Designing a minibinder against a superoxide dismutase

An asparagine sat in a surface loop of the superoxide dismutase from Tieghemiomyces parasiticus, offering hydrogen bonds from both its side chain and its backbone. A 79-residue minibinder was modelled against this loop and the strand that follows it. All structures and binding outcomes here were computed, and none was measured in an experiment.

The target sequence, possibly one domain of the full protein: MKFLATSALLALASATVNADTKAKATFTGAQSGIAGCVEFSPIIKCGSSGSAITVNLQGFQPSDQGPFKYHIHALPVPADGNCTATSGHYNPTNIVANTTCVPSNSLATCEIGDLSGKHGSLNPASSAVPIVGNYVDSDVSVSSVTGLSVVIHAANGTRVACANIVAA

The starting binder: QKEELKKLLEEAKELLTEEEYEEYKKYLKKQPWKSEPYEDFDDEEILEFYEENEGNMYYQNGLAFLKYLLKKRKKKKKQ

The asparagine was target Asn123, and binder Tyr27 and Gln31 both hydrogen-bonded to it. Most other contacts came from the binder's fourth helix, which lay along the target from His119 to Tyr135. Each design below was made from the best one so far, called the parent, and compared with it.

The first design carried Phe65→Trp, at a fourth-helix position where the phenylalanine rested against target Ala125. When introduced into this binder, the mutation was predicted to impair binding severely. No reliable pose emerged, so there were no new contacts to read. The larger ring may have been too bulky for the space.

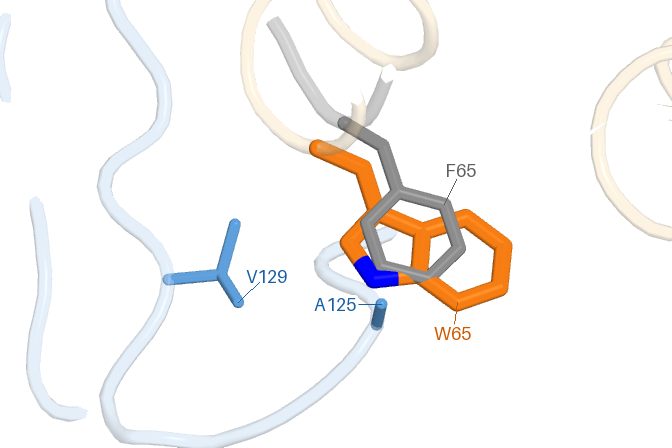
Phe65→Trp near target Ala125 and Val129, with the old side chain in gray, the new one in orange and the target in blue. Here and below, any dashes link polar atoms that lie close in one sampled model; some don't hold up in repeat predictions, and the text doesn't count them.

Gln31→Asp changed a binder loop residue that lay against target Asn123 and hydrogen-bonded to it. It left the design a much weaker binder in the prediction, and the complex could not be placed with confidence. Aspartate is shorter and negatively charged, and either property could have been the trouble.

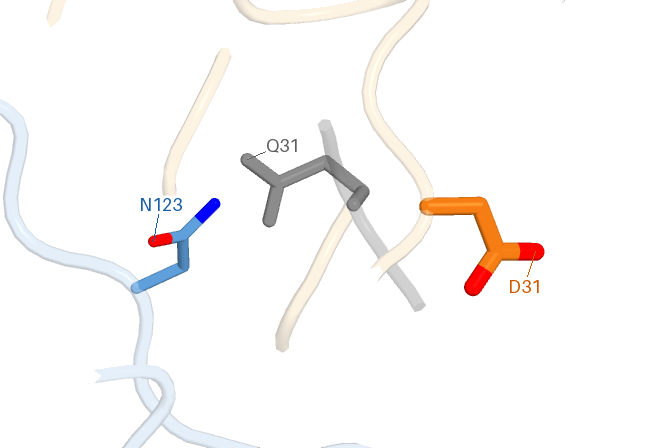
Gln31→Asp beside target Asn123.

Tyr58→Asp replaced a ring that covered target Gly120 and hydrogen-bonded to both the backbone and side chain of Ser121. Computationally, this was likely a major setback. The aspartate held no lasting contact. Binder Asn61 gained a contact with target Asn123, but binder Pro32, Met57 and Gln60 lost their links to target Pro67, Val55 and Asn134, respectively. A short carboxylate probably could not replace the tyrosine's reach and flat surface.

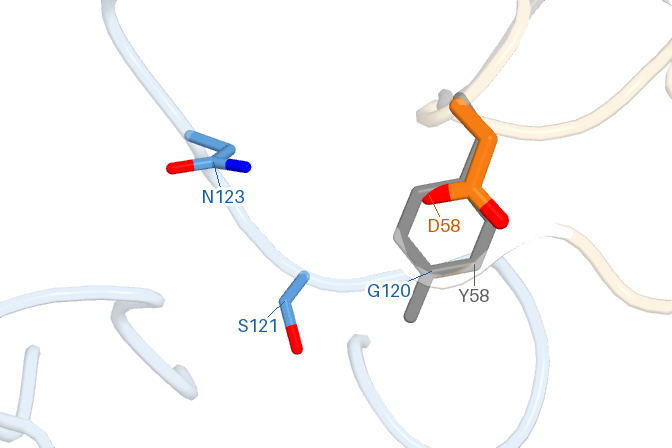
Tyr58→Asp with target Gly120, Ser121 and Asn123.

Met57→Gln altered a side chain nestled among target Val55, His119, Gly120, Gly133 and Tyr135, at a residue that also made a backbone-to-backbone hydrogen bond with His119. Put simply, the binder was expected to stick far less tightly. Glutamine kept that bond, touched target Gly120 and Leu122 and bonded to the Val132 backbone, but it left Val55 and Tyr135, while binder Gln60 lost its bond to target Asn134. The pocket appeared to need a nonpolar occupant more than another hydrogen bond.

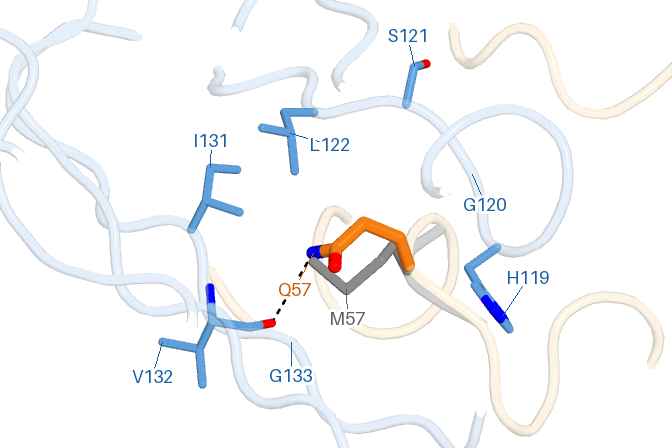
Met57→Gln among target His119, Gly120, Ser121, Leu122, Ile131, Val132 and Gly133.

Phe65→Arg put a positive charge where the ring had met target Ala125. Predicted target engagement was reduced relative to the parent. The arginine found no steady partner, and the binder shifted. Binder Gly55, Asn56 and Met57 made new contacts with target Asn134, Tyr135 and Leu122, respectively, but binder Tyr27 and Gln31 lost their bonds to target Asn123, and Tyr27 left Ala125. A charged group was presumably a poor match for this small nonpolar patch.

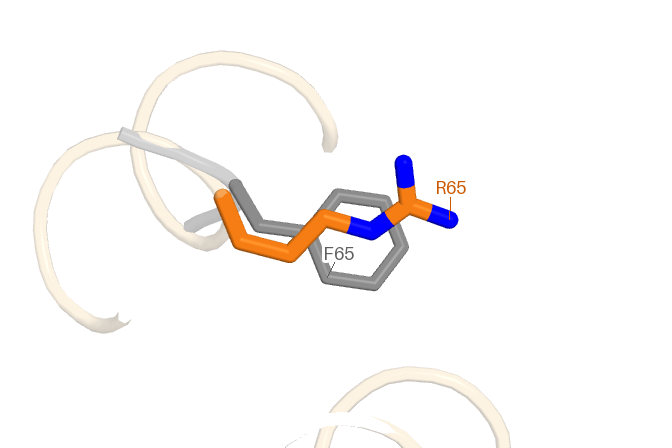
Phe65→Arg, with the old binder laid onto the new pose and no target residue near enough to draw.

Asn56→Arg lengthened a binder loop residue that leaned on target His119. In the model, it seemed unfavorable to binding. Arginine only grazed target Pro103 and the stretch from Gly117 to Gly120, apparently trading one settled contact for loose ones.

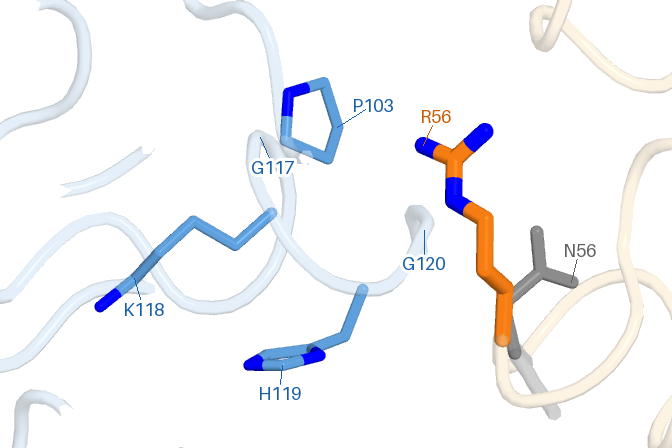
Asn56→Arg near target Pro103, Gly117, Lys118, His119 and Gly120.

The next design combined Asn61→Pro and Tyr68→His. Binder Asn61 had only brushed target Ser121 to Asn123, Ile131 and Val132, while Tyr68 lay on target Ala128 and Val129. Introduced together, the mutations were predicted to impair binding badly, and no dependable pose was found. Proline can disrupt a helix and histidine offers less nonpolar surface than tyrosine, but their effects could not be separated.

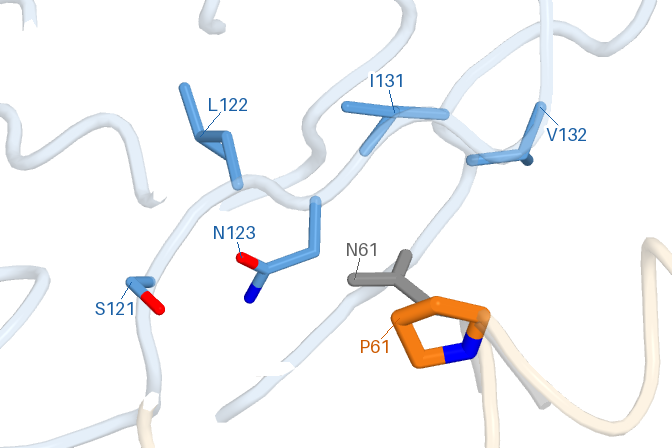
Asn61→Pro, laid onto the earlier pose, with target Ser121, Leu122, Asn123, Ile131 and Val132.

Tyr68→Val, on its own, replaced the same ring over target Ala128 and Val129. It left a far weaker predicted binder. Valine made no sustained contact with the target, which suggested that being nonpolar was not enough here without the length to cross the gap.

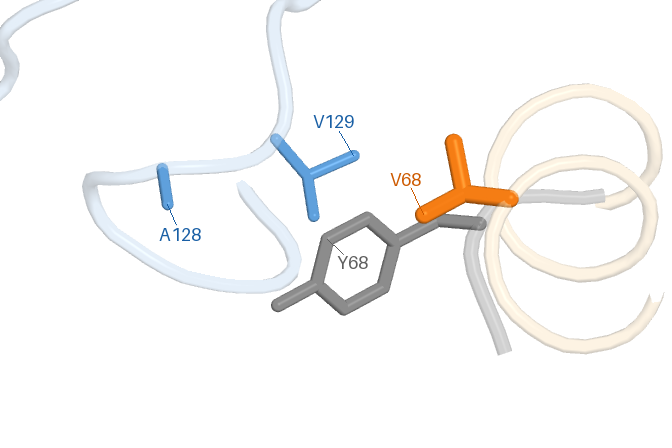
Tyr68→Val opposite target Ala128 and Val129.

Asn56→Thr put a small, branched side chain in place of the asparagine against target His119. By the prediction, it was likely a setback. Threonine scarcely reached the histidine, and binder Pro32 came away from target Pro67. With a longer and a branched replacement both doing worse, asparagine's particular shape seemed to suit this loop.

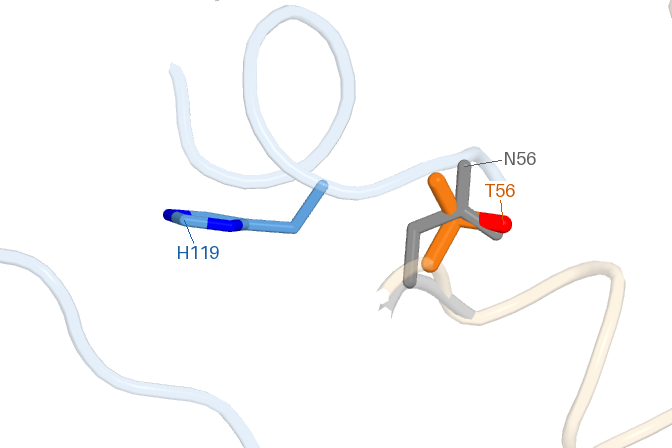
Asn56→Thr beside target His119.

Ala64→Asn enlarged a fourth-helix residue that had only skimmed target Val129 and Pro130. Put simply, it made the binder stick more tightly in the model. The asparagine hydrogen-bonded to the backbone of target Val132. An exposed strand backbone offers polar groups that a methyl cannot use, and the amide probably satisfied one of them. This design became the parent.

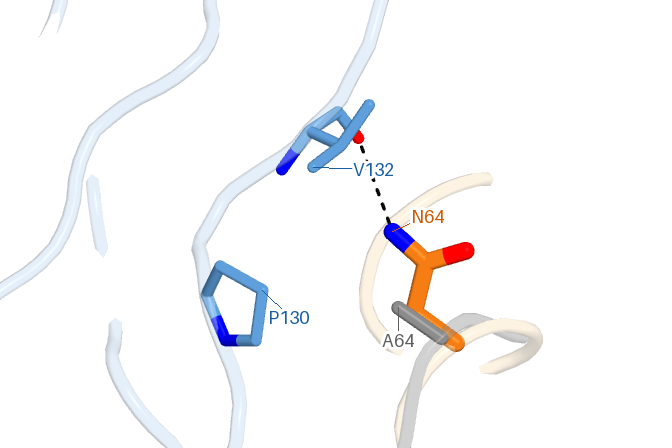
Ala64→Asn with target Pro130 and Val132.

Gln60→Phe and Asn61→Gln came together. In the new parent, binder Gln60 touched target Gly133 and bonded to the Asn134 backbone, while Asn61 lay against target Ile131 and bonded to the Val132 backbone. Computed target engagement improved relative to that parent. Phe60 gave up the hydrogen bond and lay across Gly133 and Asn134. Gln61 bonded to the backbones of target Ser121 and Asn123 and pressed against Leu122, Asn123 and Ile131, and binder Phe65 now reached target Val129 too. A glycine leaves room for a flat ring, and the longer amide could reach the loop, so either mutation or both may have helped. Both were carried forward, along with Asn64.

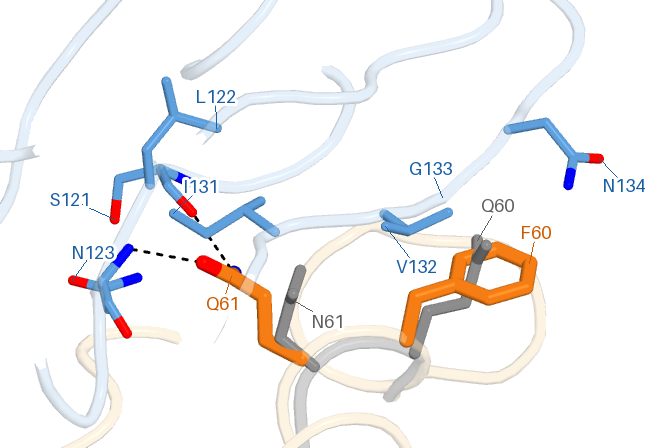
Gln60→Phe and Asn61→Gln with target Ser121, Leu122, Asn123, Ile131, Val132, Gly133 and Asn134.

Tyr58→Asp was then tried with Phe65→Tyr. Binder Tyr58 still covered target Gly120 and bonded to Ser121, and Phe65 touched target Ala125 and Val129. The pair seemed unfavorable to predicted binding. Tyr65 kept both of the phenylalanine's contacts, whereas Asp58 only brushed target Ser121 and Asn123. Binder Asn64 gained a bond to the target Pro130 backbone, and binder Pro32 lost target Pro67. Given its earlier result, the aspartate was the likelier cause, though this design did not isolate it.

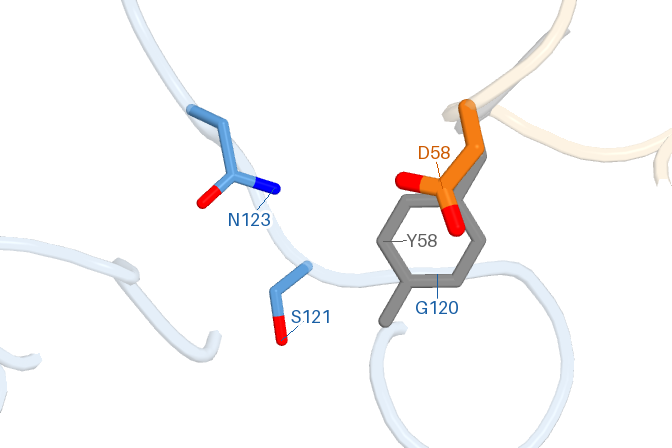
Tyr58→Asp in the two-mutation design, with target Gly120, Ser121 and Asn123.

Phe65→Met swapped the ring on target Ala125 and Val129 for a flexible nonpolar chain. When introduced into the parent, it had no clear effect on predicted binding. Methionine kept Ala125 and let go of Val129. At least in this background, a moderately sized nonpolar group seemed sufficient. The parent kept Phe65.

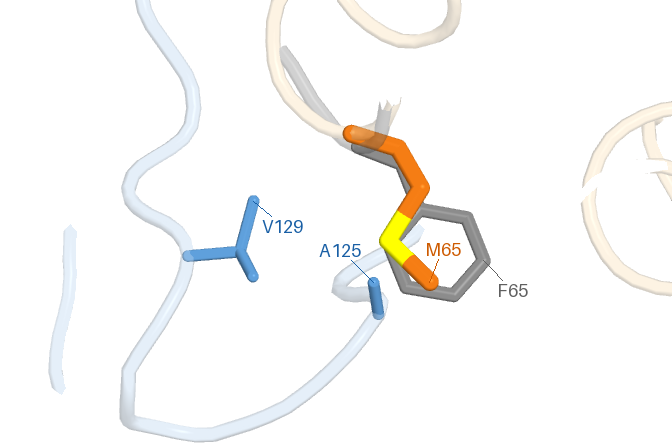
Phe65→Met near target Ala125 and Val129.

Another design paired Gln31→Met, at the residue hydrogen-bonded to target Asn123, with Tyr50→Leu, at a third-helix position with no regular target contact. They left it about as good a binder in the prediction. Met31 still lay against Asn123 without the bond, and Leu50 stayed clear of the target. Binder Tyr27 and Tyr58 added contacts with target Asn123 and Ser121, respectively, while Phe65 lost target Val129. The bond thus looked dispensable here, hinting that aspartate's earlier cost came from its charge or shortness. Neither mutation was kept.

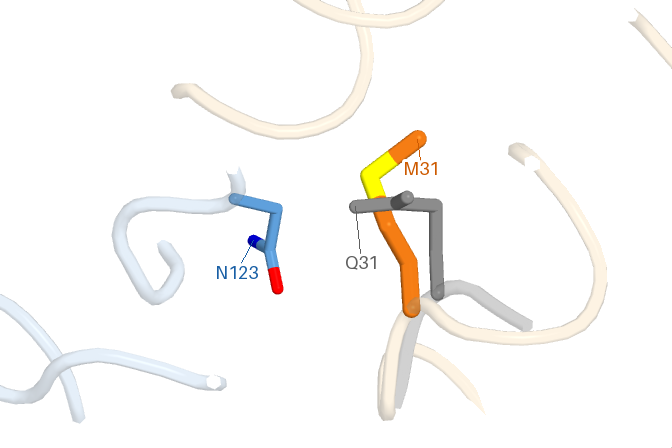
Gln31→Met beside target Asn123.

Phe49→Tyr added a hydroxyl to a third-helix residue that had no steady hold on the target. The prediction made it likely a wash. Tyrosine also stayed off the interface, which probably explained the result, although binder Asn64 picked up a bond to the target Pro130 backbone. The parent was unchanged.

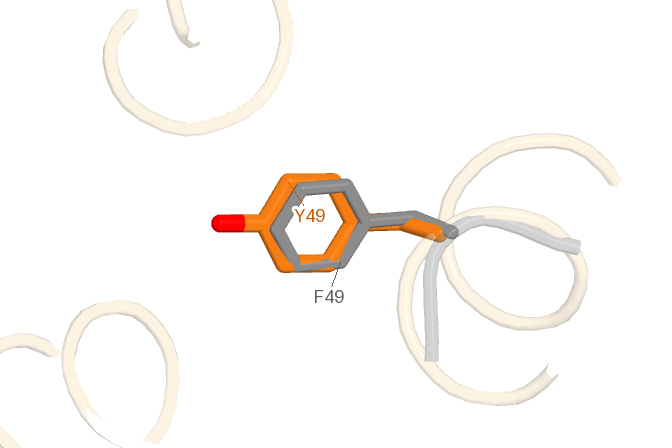
Phe49→Tyr, with no target residue close enough to show.

Gln61→Arg replaced the amide that bonded to the target Ser121 and Asn123 backbones and fitted against Leu122 and Ile131. Put simply, the binder was expected to stick much less tightly. No trustworthy pose remained. A longer, charged side chain may not have fitted such an enclosed, partly nonpolar spot.

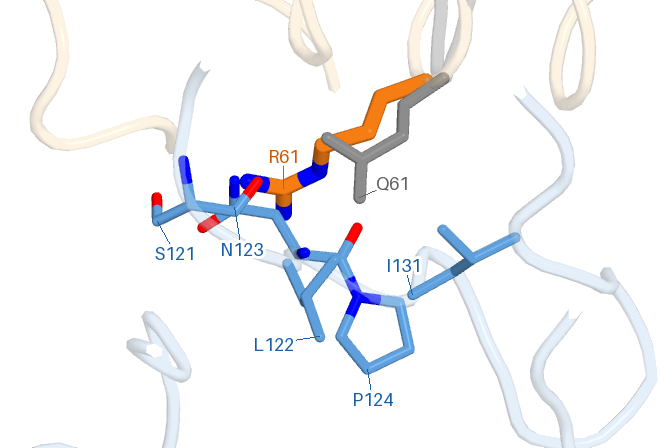
Gln61→Arg, laid onto the earlier pose, with target Ser121, Leu122, Asn123, Pro124 and Ile131.

The best design overall carried Gln60→Phe, Asn61→Gln and Ala64→Asn. It was predicted to bind far better than the start, with a confidently modelled interface.

Its sequence: QKEELKKLLEEAKELLTEEEYEEYKKYLKKQPWKSEPYEDFDDEEILEFYEENEGNMYYFQGLNFLKYLLKKRKKKKKQ

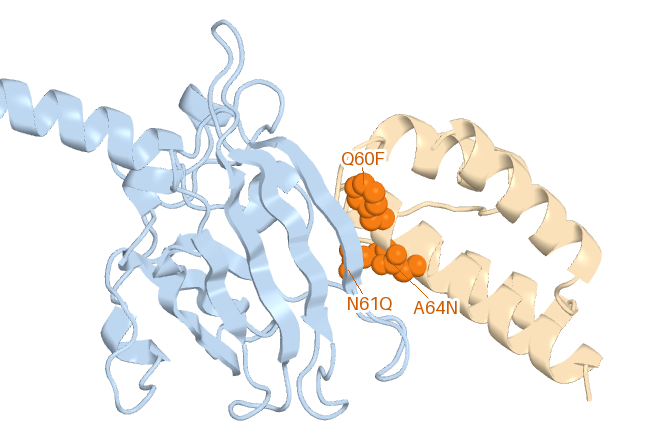
The whole final complex, with the target in pale blue, the binder in pale orange and the side chains that differ from the start as orange spheres.

Taken together, the predictions favored a binder whose fourth helix combined nonpolar contacts with hydrogen bonds to the target's exposed backbone. They favored methionine at binder position 57, in the pocket by target Val55 and Tyr135, tyrosine at 58 over Gly120 and Ser121, and tyrosine at 68 to reach Ala128 and Val129. Position 65 suited a medium nonpolar side chain, phenylalanine or methionine, against target Ala125. Neutral amides did well at binder positions 64 and 61, facing the target Val132 backbone and the Ser121 to Asn123 loop, though Gln61 shared its credit with Phe60 over target Gly133. At the edges, the models preferred binder Asn56 against target His119 and accepted a long, uncharged residue at 31 against target Asn123.

The predictions disfavored aspartate at binder positions 31 and 58, arginine at 56, 61 and 65, and threonine at 56. They also argued against a polar side chain in the methionine's pocket, an oversized ring at 65 and a short side chain at 68.